# Mutating a helical minibinder against FlgD

The target is FlgD, a basal-body rod modification protein, from a SAR86 cluster bacterium; the sequence used may cover just one domain. Its binding site is largely helical, mixing hydrophobic and polar side chains, with some loops and short stretches of strand. The binder has 66 residues arranged in two helices. Every structure and outcome here is a computational prediction, untested by experiment.

Target sequence: MNTVEQIFSPNNSASAQVNSKNDELGQEDFLKLLVAQLKNQDPSNPVENSEFLGQIAQFSMVSGIDSLGVSFDSVASSLFSTQAMQASQLVGKDILIETNTADLTEGESIEGVLESTTSASSVKIVIEDESGLLVQTLDLGNIGAGSTKFAWNGIDSEDTQAPSGAYTLRAEAFVDGSLQGVPIQIFSRVQSIAVDRYNTSVSLELSGNRSVGIGQVREFK

Starting binder: SSSDSSDESILEKIRRDNRIMKEILEKQLKPLEELYEKNKKDGNTEISEKLKKPIEKVKKIIKSLA

Structure prediction before any mutation:
């Protein structure tokens, strides 16, 4: 005579079964736990994908699927709120981004970085005003592969202070006898941040009605 | 130990959080798509149609975590 053995899955003592009255809240709470783990709070209990799979596998009701959609909206909201809070520490700092425009304030310098995959010769940074008029050329000579810093003190080719305003910088170099553009990165001041609730991204607002995504920031100071 | 150098750790923290979340969500996407296909195959059209929106949302979140 054999007794039927009861087997529970190797669960935590609290079964993964969710009360059906609260099925829509169960999915939302699970996804909120995932966001909390990602905020790098000290993980005493690592949450793995198996709990998420268990919740999905129990989805057999239409209301539960609607709750999953709401829960993913909450995940996106929480992620961008966390990124916005972290990014708010960049306000008032200069960020290094790939751009060809800079705002000059009299008495300040425009600083940036050239990135080159190879050594290059006769490297120049051509600076133009909003009208396209040449203001200054910075002669960097030969540069190696990698990152090369540059600065413009705002003095034009006639040794006069250039007025405050917007300028366009482009880097050019000769490689094998032909003129080529070199990618340029410029430090720009962060004035504020914004979160676009229609997109899942954090934006950094710069002077001159420019904005960049936080993923475009290479460095800050 | 310098608090000004913690600004560099801000970007690293954001990048790490994005990488971790992206990995977690990518691991969840496949079971969601399997559930969609199962219900579509079984003729559960109401369920399969409702699954499209959460799947699309997960894909959009993953894409935003580049």
């Amino acid at each position: 005579m054999n007794t039927v053995e009861q087997i529970f899955s190797p669960n935590n003592s609290a079964s993964a079964q969710v009360n059906s009255k609260n099925d829509e809240l169960g999915q939302e709470d699970f996804l909120k736990l995932l966001v909390a783990q990602l905020k790098n709070q000290d993980p005493s209990n690592p949450v793995e994908n198996s709990e998420f799979l268990g919740q999905i596998a129990q989805f057999s009701m239409v209301s539960g699927i609607d709750s999953l959609g709401v829960s993913f909206d909450s995940v996106a909201s929480s992620l961008f709120s966390t990124q916005a809070m972290q990014a708010s520490q960049l306000v008032g700092k200069d960020i290094l981004i790939e751009t060809n425009t800079a705002d000059l304030t009299e008495g300040e310098s425009i600083e940036g970085v050239l990135e080159s995959t190879t050594s290059a010769s006769s490297v120049k940074i051509v600076i133009e005003d909003e009208s396209g008029l040449l203001v200054q050329t910075l002669d960097l000579g030969n540069i190696g592969a990698g990152s090369t810093k540059f600065a413009w003190n705002g003095i034009d080719s006639e040794d006069t202070q250039a007025p405050s305003g917007a300028y366009t910088l482009r880097a050019e170099a000769f490689v094998d006898g032909s003129l080529q553009g070199v990618p340029i990165q410029i430090f720009s001041r962060v004035q504020s941040i914004a979160v676009d609730r229609y997109n899942t991204s954090v934006s950094l607002e710069l002077s001159g009605n420019r904005s960049v995504g936080i993923g475009q920031v290479r460095e800050f100071k | 130990s310098s608090s000004d150098s913690s600004d560099e750790s801000i970007l690293e923290k954001i990048r790490r959080d994005n990488r971790i979340m992206k990995e977690i969500l990518e691991k969840q996407l496949k079971p969601l798509e399997e559930l969609y296909e199962k219900n579509k195959k079984d003729g559960n059209t109401e369920i399969s149609e409702k699954l499209k929106k959460p799947i699309e949302k997960v894909k959009k979140i993953i894409k935003s975590l580049a």

At the outset, the binder's first helix reaches from the target's C-terminal residues to its Leu34, Leu38 and Leu53. The second lies along the target from Val62 to Leu79, where binder Lys50 and Lys57 form salt bridges with Asp66 and Asp73. Each round mutates the current lead, the best design so far, and is compared with it.

## Round 1: D7S, S9G and S64M

With D7S, S9G and S64M together, computed binding goes up, and all three enter the current lead. On the second helix, Ser64 only grazed the target's Phe80 and Thr200. The longer Met64 nestles against both, reaches Ala76 and Leu79, and makes a backbone hydrogen bond to Gln83.

On the first helix, Ser7 hydrogen-bonds to the backbone of target Phe220, where Asp7 had no lasting contact; position 9 stays unengaged. The binder repositions, losing some contacts with target Gln83 and Gln89. This round alone cannot apportion the credit.

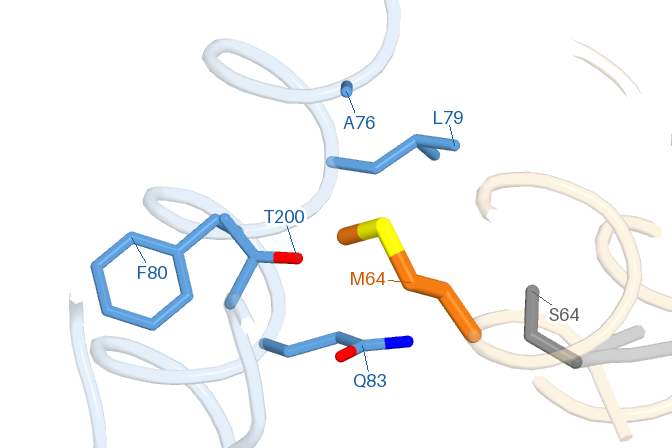
S64M beside target Ala76, Leu79, Phe80, Gln83 and Thr200, with the old side chain gray, the new one orange and target residues blue. The close-ups each come from a single predicted structure, whose polar contacts are dashed; the text follows the consensus of the predictions, so the two can differ.

## Round 2: M64T

M64T scores below the current lead and is dropped. Threonine merely brushes the target's Leu79, Gln83 and Thr200, and the binder moves. A short, branched side chain probably cannot cover the mostly hydrophobic patch that methionine spans.

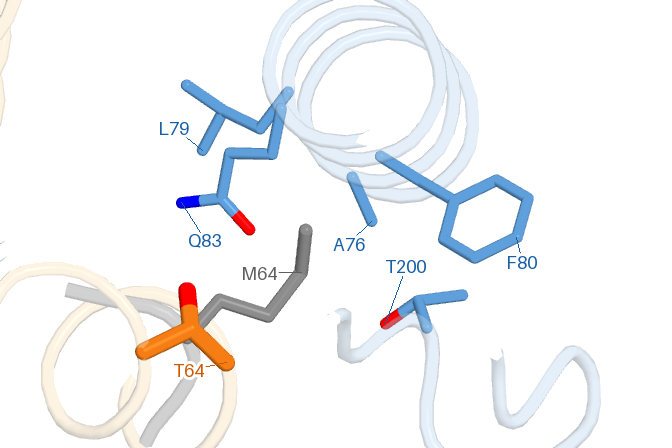
M64T with target Ala76, Leu79, Phe80, Gln83 and Thr200.

## Round 3: L65K

L65K sends computed binding sharply down, so leucine stays. Leu65, near the binder's C-terminus, rests against target Leu79. The variant cannot be placed reliably, leaving its contacts unknown, but a charged lysine is plausibly a poor partner for that hydrophobic surface.

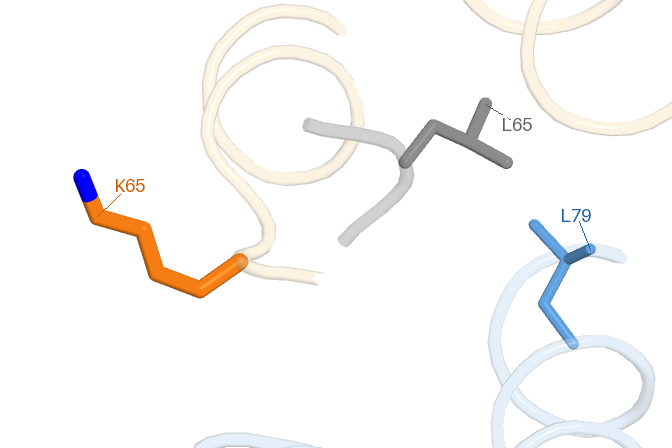
L65K near target Leu79, with the variant laid onto the earlier design's pose.

## Round 4: I14V

The I14V variant scores below the current lead and is set aside. Ile14, on the first helix, leans on target Gln86. Valine, one carbon smaller, hardly reaches it, and the binder settles differently, suggesting that a close fit matters here.

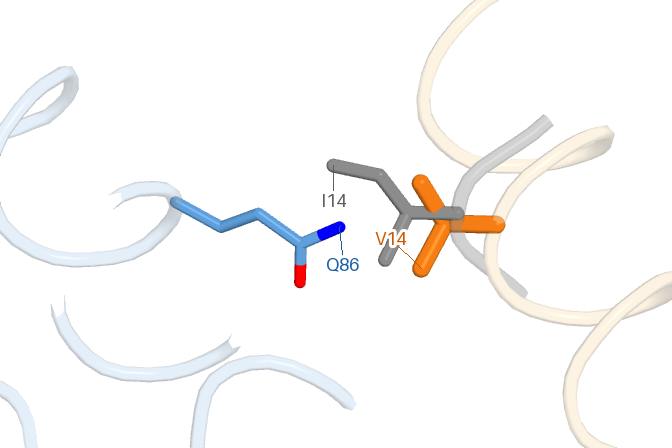
I14V next to target Gln86.

## Round 5: K27N and M64N

Pairing K27N with M64N lowers computed binding, and neither is kept. Binder position 27 has no persistent contact either way. Asn64 retains the backbone hydrogen bond to target Gln83 but loses methionine's packing against Ala76, Leu79, Phe80 and Thr200. Although binder Met21 picks up target Leu79, that loss is the likely cause, in line with M64T.

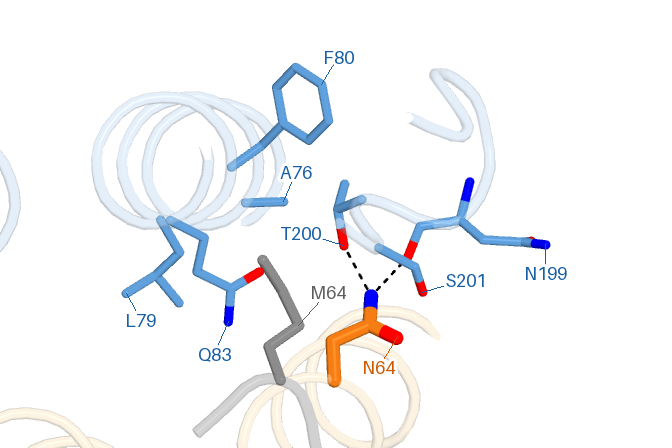
M64N among target Ala76, Leu79, Phe80, Gln83 and Thr200.

## Round 6: I14H and R15V

I14H plus R15V scores below the current lead, which stands. His14 keeps the contact with target Gln86 and adds a hydrogen bond, but Val15 cannot reproduce arginine's bond to the backbone of target Val217.

The binder shifts, gaining contacts at target Gln41, Pro46 and Phe52 while losing others, including Ser7's bond to Phe220. A weaker hold on the target's C-terminus may outweigh the gains.

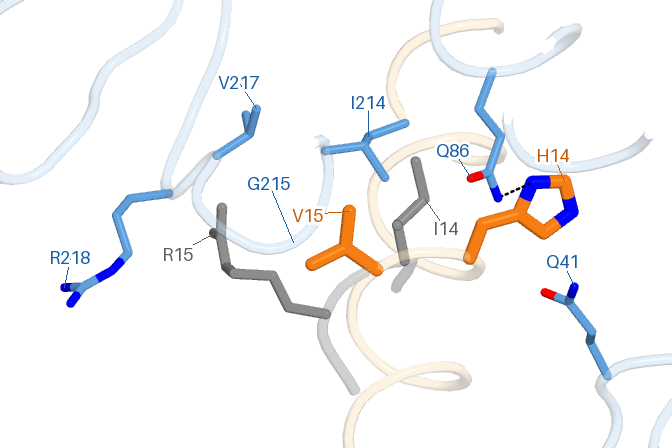
I14H and R15V with target Gln41, Gln86, Ile214, Val217 and Arg218.

## Round 7: L51F and I61M

Computed binding goes down with L51F and I61M, and both are discarded. Each extends the second helix's reach: Phe51 adds target Met61 to leucine's contact with Ile65, and binder Met61 adds Leu79 to isoleucine's Phe72, Val75 and Ala76. However, the binder moves, Pro54 leaves target Ile65, and Met64 loses its backbone hydrogen bond. The altered shapes may disturb an already snug fit.

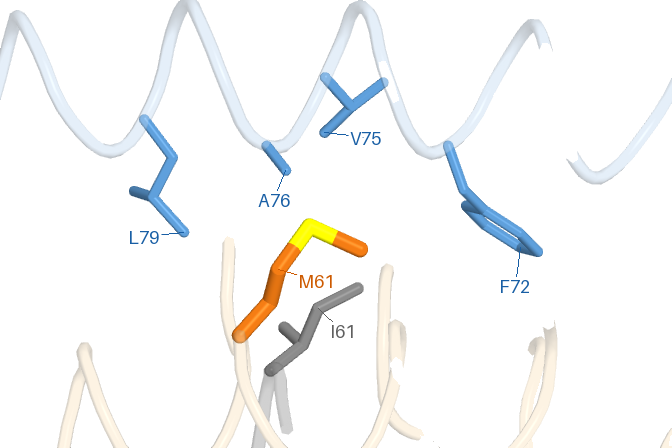
I61M against target Phe72, Val75, Ala76 and Leu79.

## Round 8: I20E and P31V

The combination of I20E and P31V scores above the current lead and replaces it. Neither original first-helix residue had a stable target contact at this stage. With the binder repositioned, Val31 sits against target Leu53, while Glu20 just skims Pro43. Valine offers hydrophobic surface and restores the backbone NH that proline lacks, which could steady the helix, though its effect is not isolated.

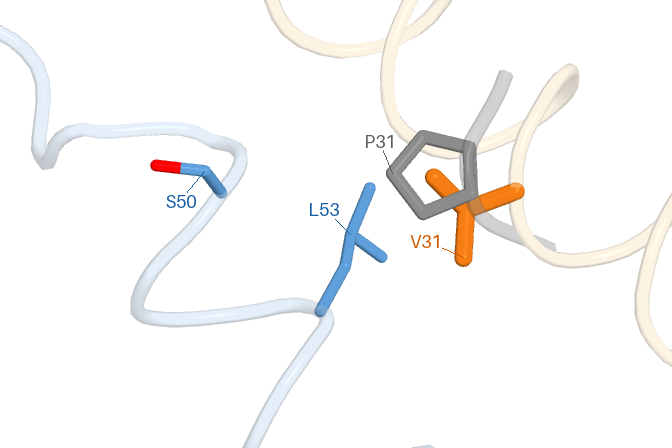
P31V near target Ser50 and Leu53.

## Round 9: Q28R

Q28R leaves computed binding essentially unchanged and is not adopted. Binder Gln28 touches target Leu53; arginine instead lies against Val47 and Phe52 and hydrogen-bonds to the Val47 backbone. The two arrangements appear to be an even trade.

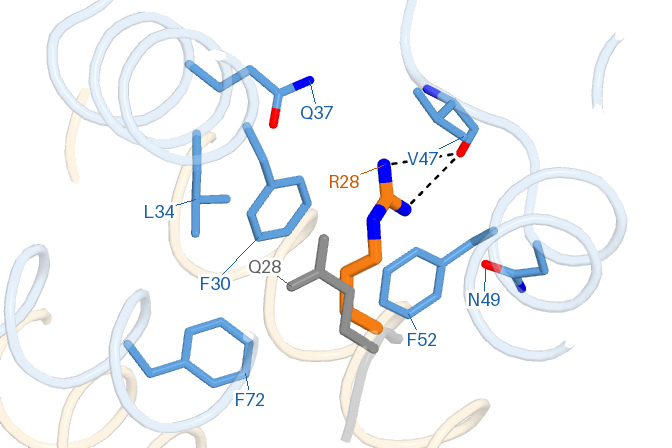
Q28R with surrounding target residues, including Val47, Asn49 and Phe52.

## Round 10: D17S

D17S scores level with the current lead, so aspartate remains. Serine gives up binder Asp17's contact with Pro43 in a target loop, which suggests that this contact contributes little.

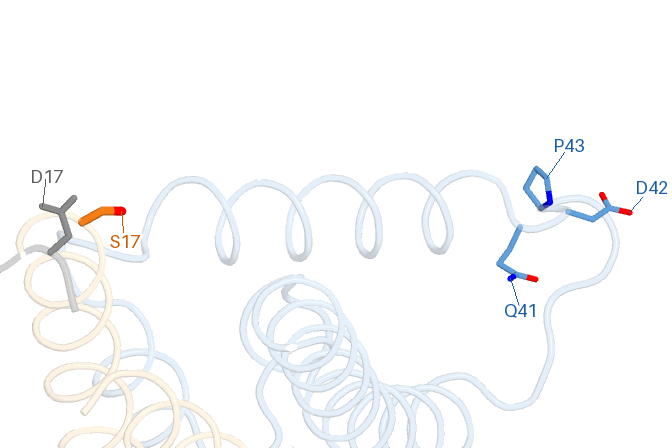
D17S beside target Gln41, Asp42 and Pro43.

## Round 11: M21Q

Computed binding holds steady with M21Q, which is not carried forward. Binder Met21 has no consistent partner in the current lead, and glutamine only brushes target Val75. There seems to be little packing for the polar replacement to spoil.

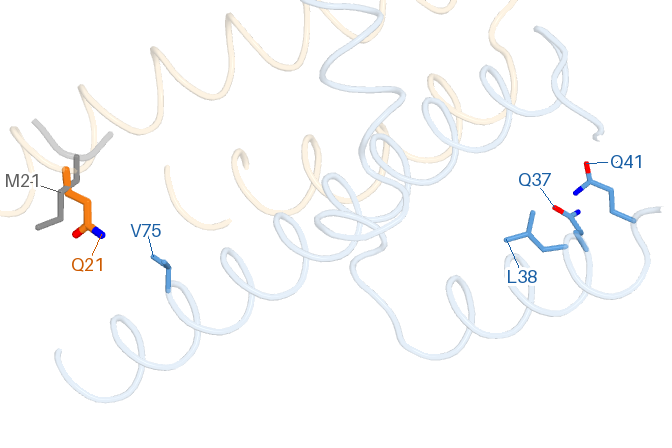
M21Q near target Gln37, Leu38, Gln41 and Val75.

## Round 12: R15L, E23L and K60I

Together, R15L, E23L and K60I score below the current lead and are rejected. Leu15 meets target Ile214 and Val217 and removes a positive charge near Arg218, but sacrifices the hydrogen bond to Val217's backbone. Ile60 scarcely reaches target Thr200, where lysine rested, and position 23 stays uninvolved. The binder also shifts, and Ser7 stops packing against target Phe220. Any of these losses could contribute.

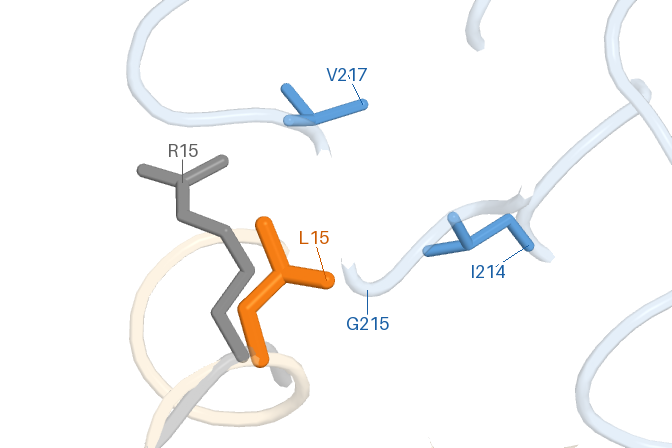
R15L with target Ile214, Gly215 and Val217, the old binder laid onto the new pose.

## Round 13: D4Q, L11I and K60S

D4Q, L11I and K60S bring computed binding down, and none is retained. Previously unengaged, binder position 4 gains a hydrogen bond to target Glu219. Ile11 keeps leucine's contacts with target Val217, Arg218 and Phe220 but loses Glu219, while Ser60 largely withdraws from Thr200. Binder Arg15's bond to Val217 disappears too, a recurring feature of lower-scoring variants, though not a proven cause.

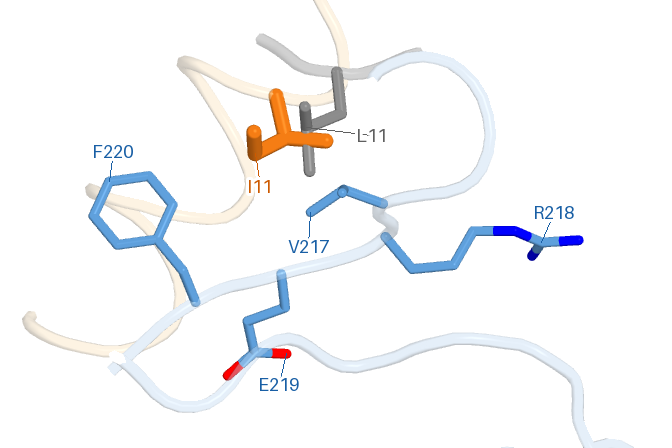
L11I against target Val217, Arg218, Glu219 and Phe220.

## Round 14: D4S

D4S scores about the same as the current lead and is left out. The binder's placement changes, but neither residue engages the target consistently, as might be expected so near the binder's N-terminus.

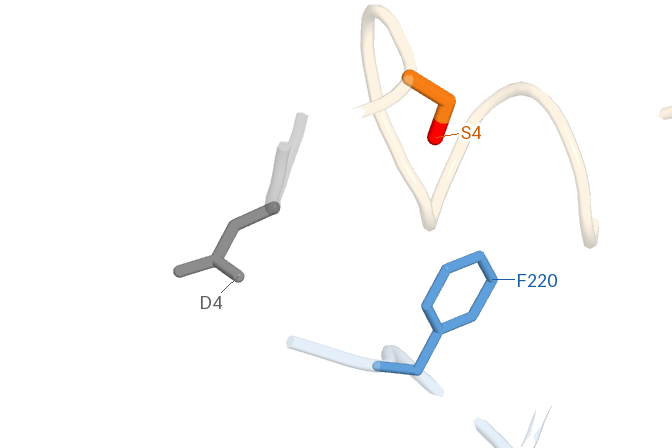
D4S near target Phe220, the old binder laid onto the new pose.

## Round 15: K13E

K13E makes no appreciable difference to computed binding, and lysine is kept. Glutamate reverses the charge and loses binder Lys13's hydrogen bond to the backbone of target Gln41, and the binder moves. That bond appears dispensable.

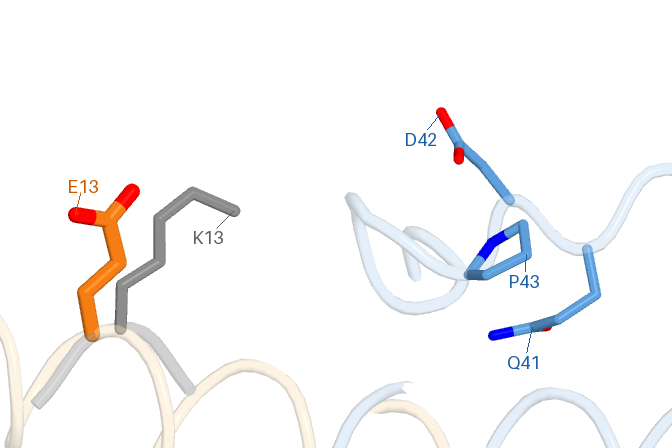
K13E beside target Gln41, Asp42 and Pro43.

## Round 16: P54V

With P54V, computed binding goes up, giving a new current lead. Pro54, within the second helix, touched target Ile65 and Phe72. Valine keeps Phe72 and exchanges Ile65 for Leu68, while binder Leu35 gains a contact with target Ile56. A better hydrophobic fit, a more regular helix without proline, or both could explain the gain.

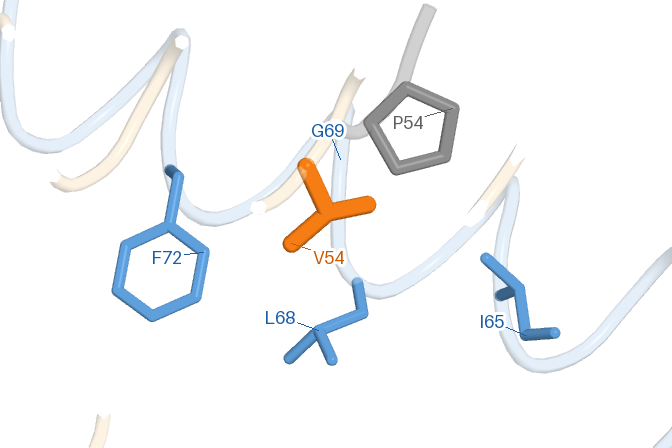
P54V with target Ile65, Leu68, Gly69 and Phe72.

## Round 17: E20Q

E20Q scores on a par with the current lead, so glutamate stays. Binder Glu20 now has no dependable contact, and glutamine only grazes target Pro43. The negative charge seems unimportant here.

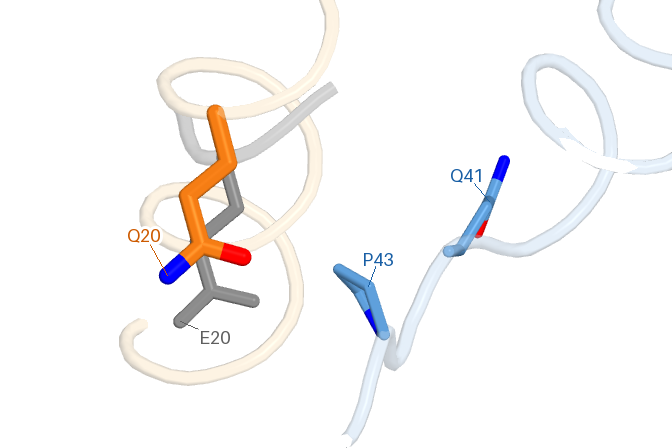
E20Q near target Gln41 and Pro43.

## Round 18: I10F

I10F scores above the current lead and is adopted. Ile10, early in the first helix, made only glancing contact with target Phe220. Phenylalanine lies against Gln86, Gln89, Leu90 and Phe220. Its broad ring probably fills space that isoleucine left open, outweighing binder Leu11's lost contact with target Arg218.

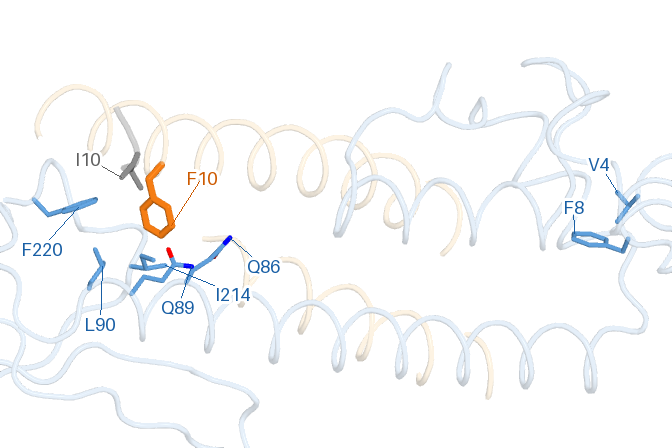
I10F among target residues including Gln86, Gln89, Leu90 and Phe220.

## The final design

The best design overall carries D7S, S9G, I10F, I20E, P31V, P54V and S64M. It scores far above the starting binder, and its interface is predicted with confidence.

Final binder: SSSDSSSEGFLEKIRRDNREMKEILEKQLKVLEELYEKNKKDGNTEISEKLKKVIEKVKKIIKMLA

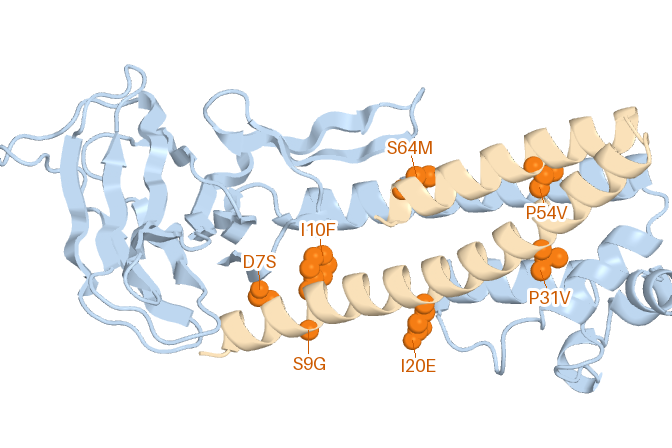
The final complex, with the target pale blue, the binder pale orange and side chains that differ from the start as orange spheres.

## What FlgD wants from a binder

The predictions favor well-fitted hydrophobic side chains along both helices. On the second, they favor methionine at binder position 64, covering target Ala76, Leu79, Phe80 and Thr200; leucine at 65, against Leu79; and valine at 54, against Leu68 and Phe72. Binder Leu51, Val58 and Ile61 continue that surface, flanked by the Lys50 and Lys57 salt bridges, whose importance is untested.

On the first helix, they favor an aromatic ring at position 10, between target Gln86, Leu90 and Phe220, and isoleucine at 14, against Gln86. Evidence from combined mutations also supports Val31 against target Leu53, Leu11 along the target's C-terminus, and hydrogen bonds from Ser7 and Arg15 to the target's backbone.

The predictions argue against lysine at binder position 65, short polar residues at 64, valine at 14 and proline at 54. Extra contacts do not compensate when the surrounding fit suffers, as the paired changes at 51 and 61 suggest. Positions 4, 13, 17, 20, 21 and 28 tolerate the single substitutions tried, with no gain in computed binding.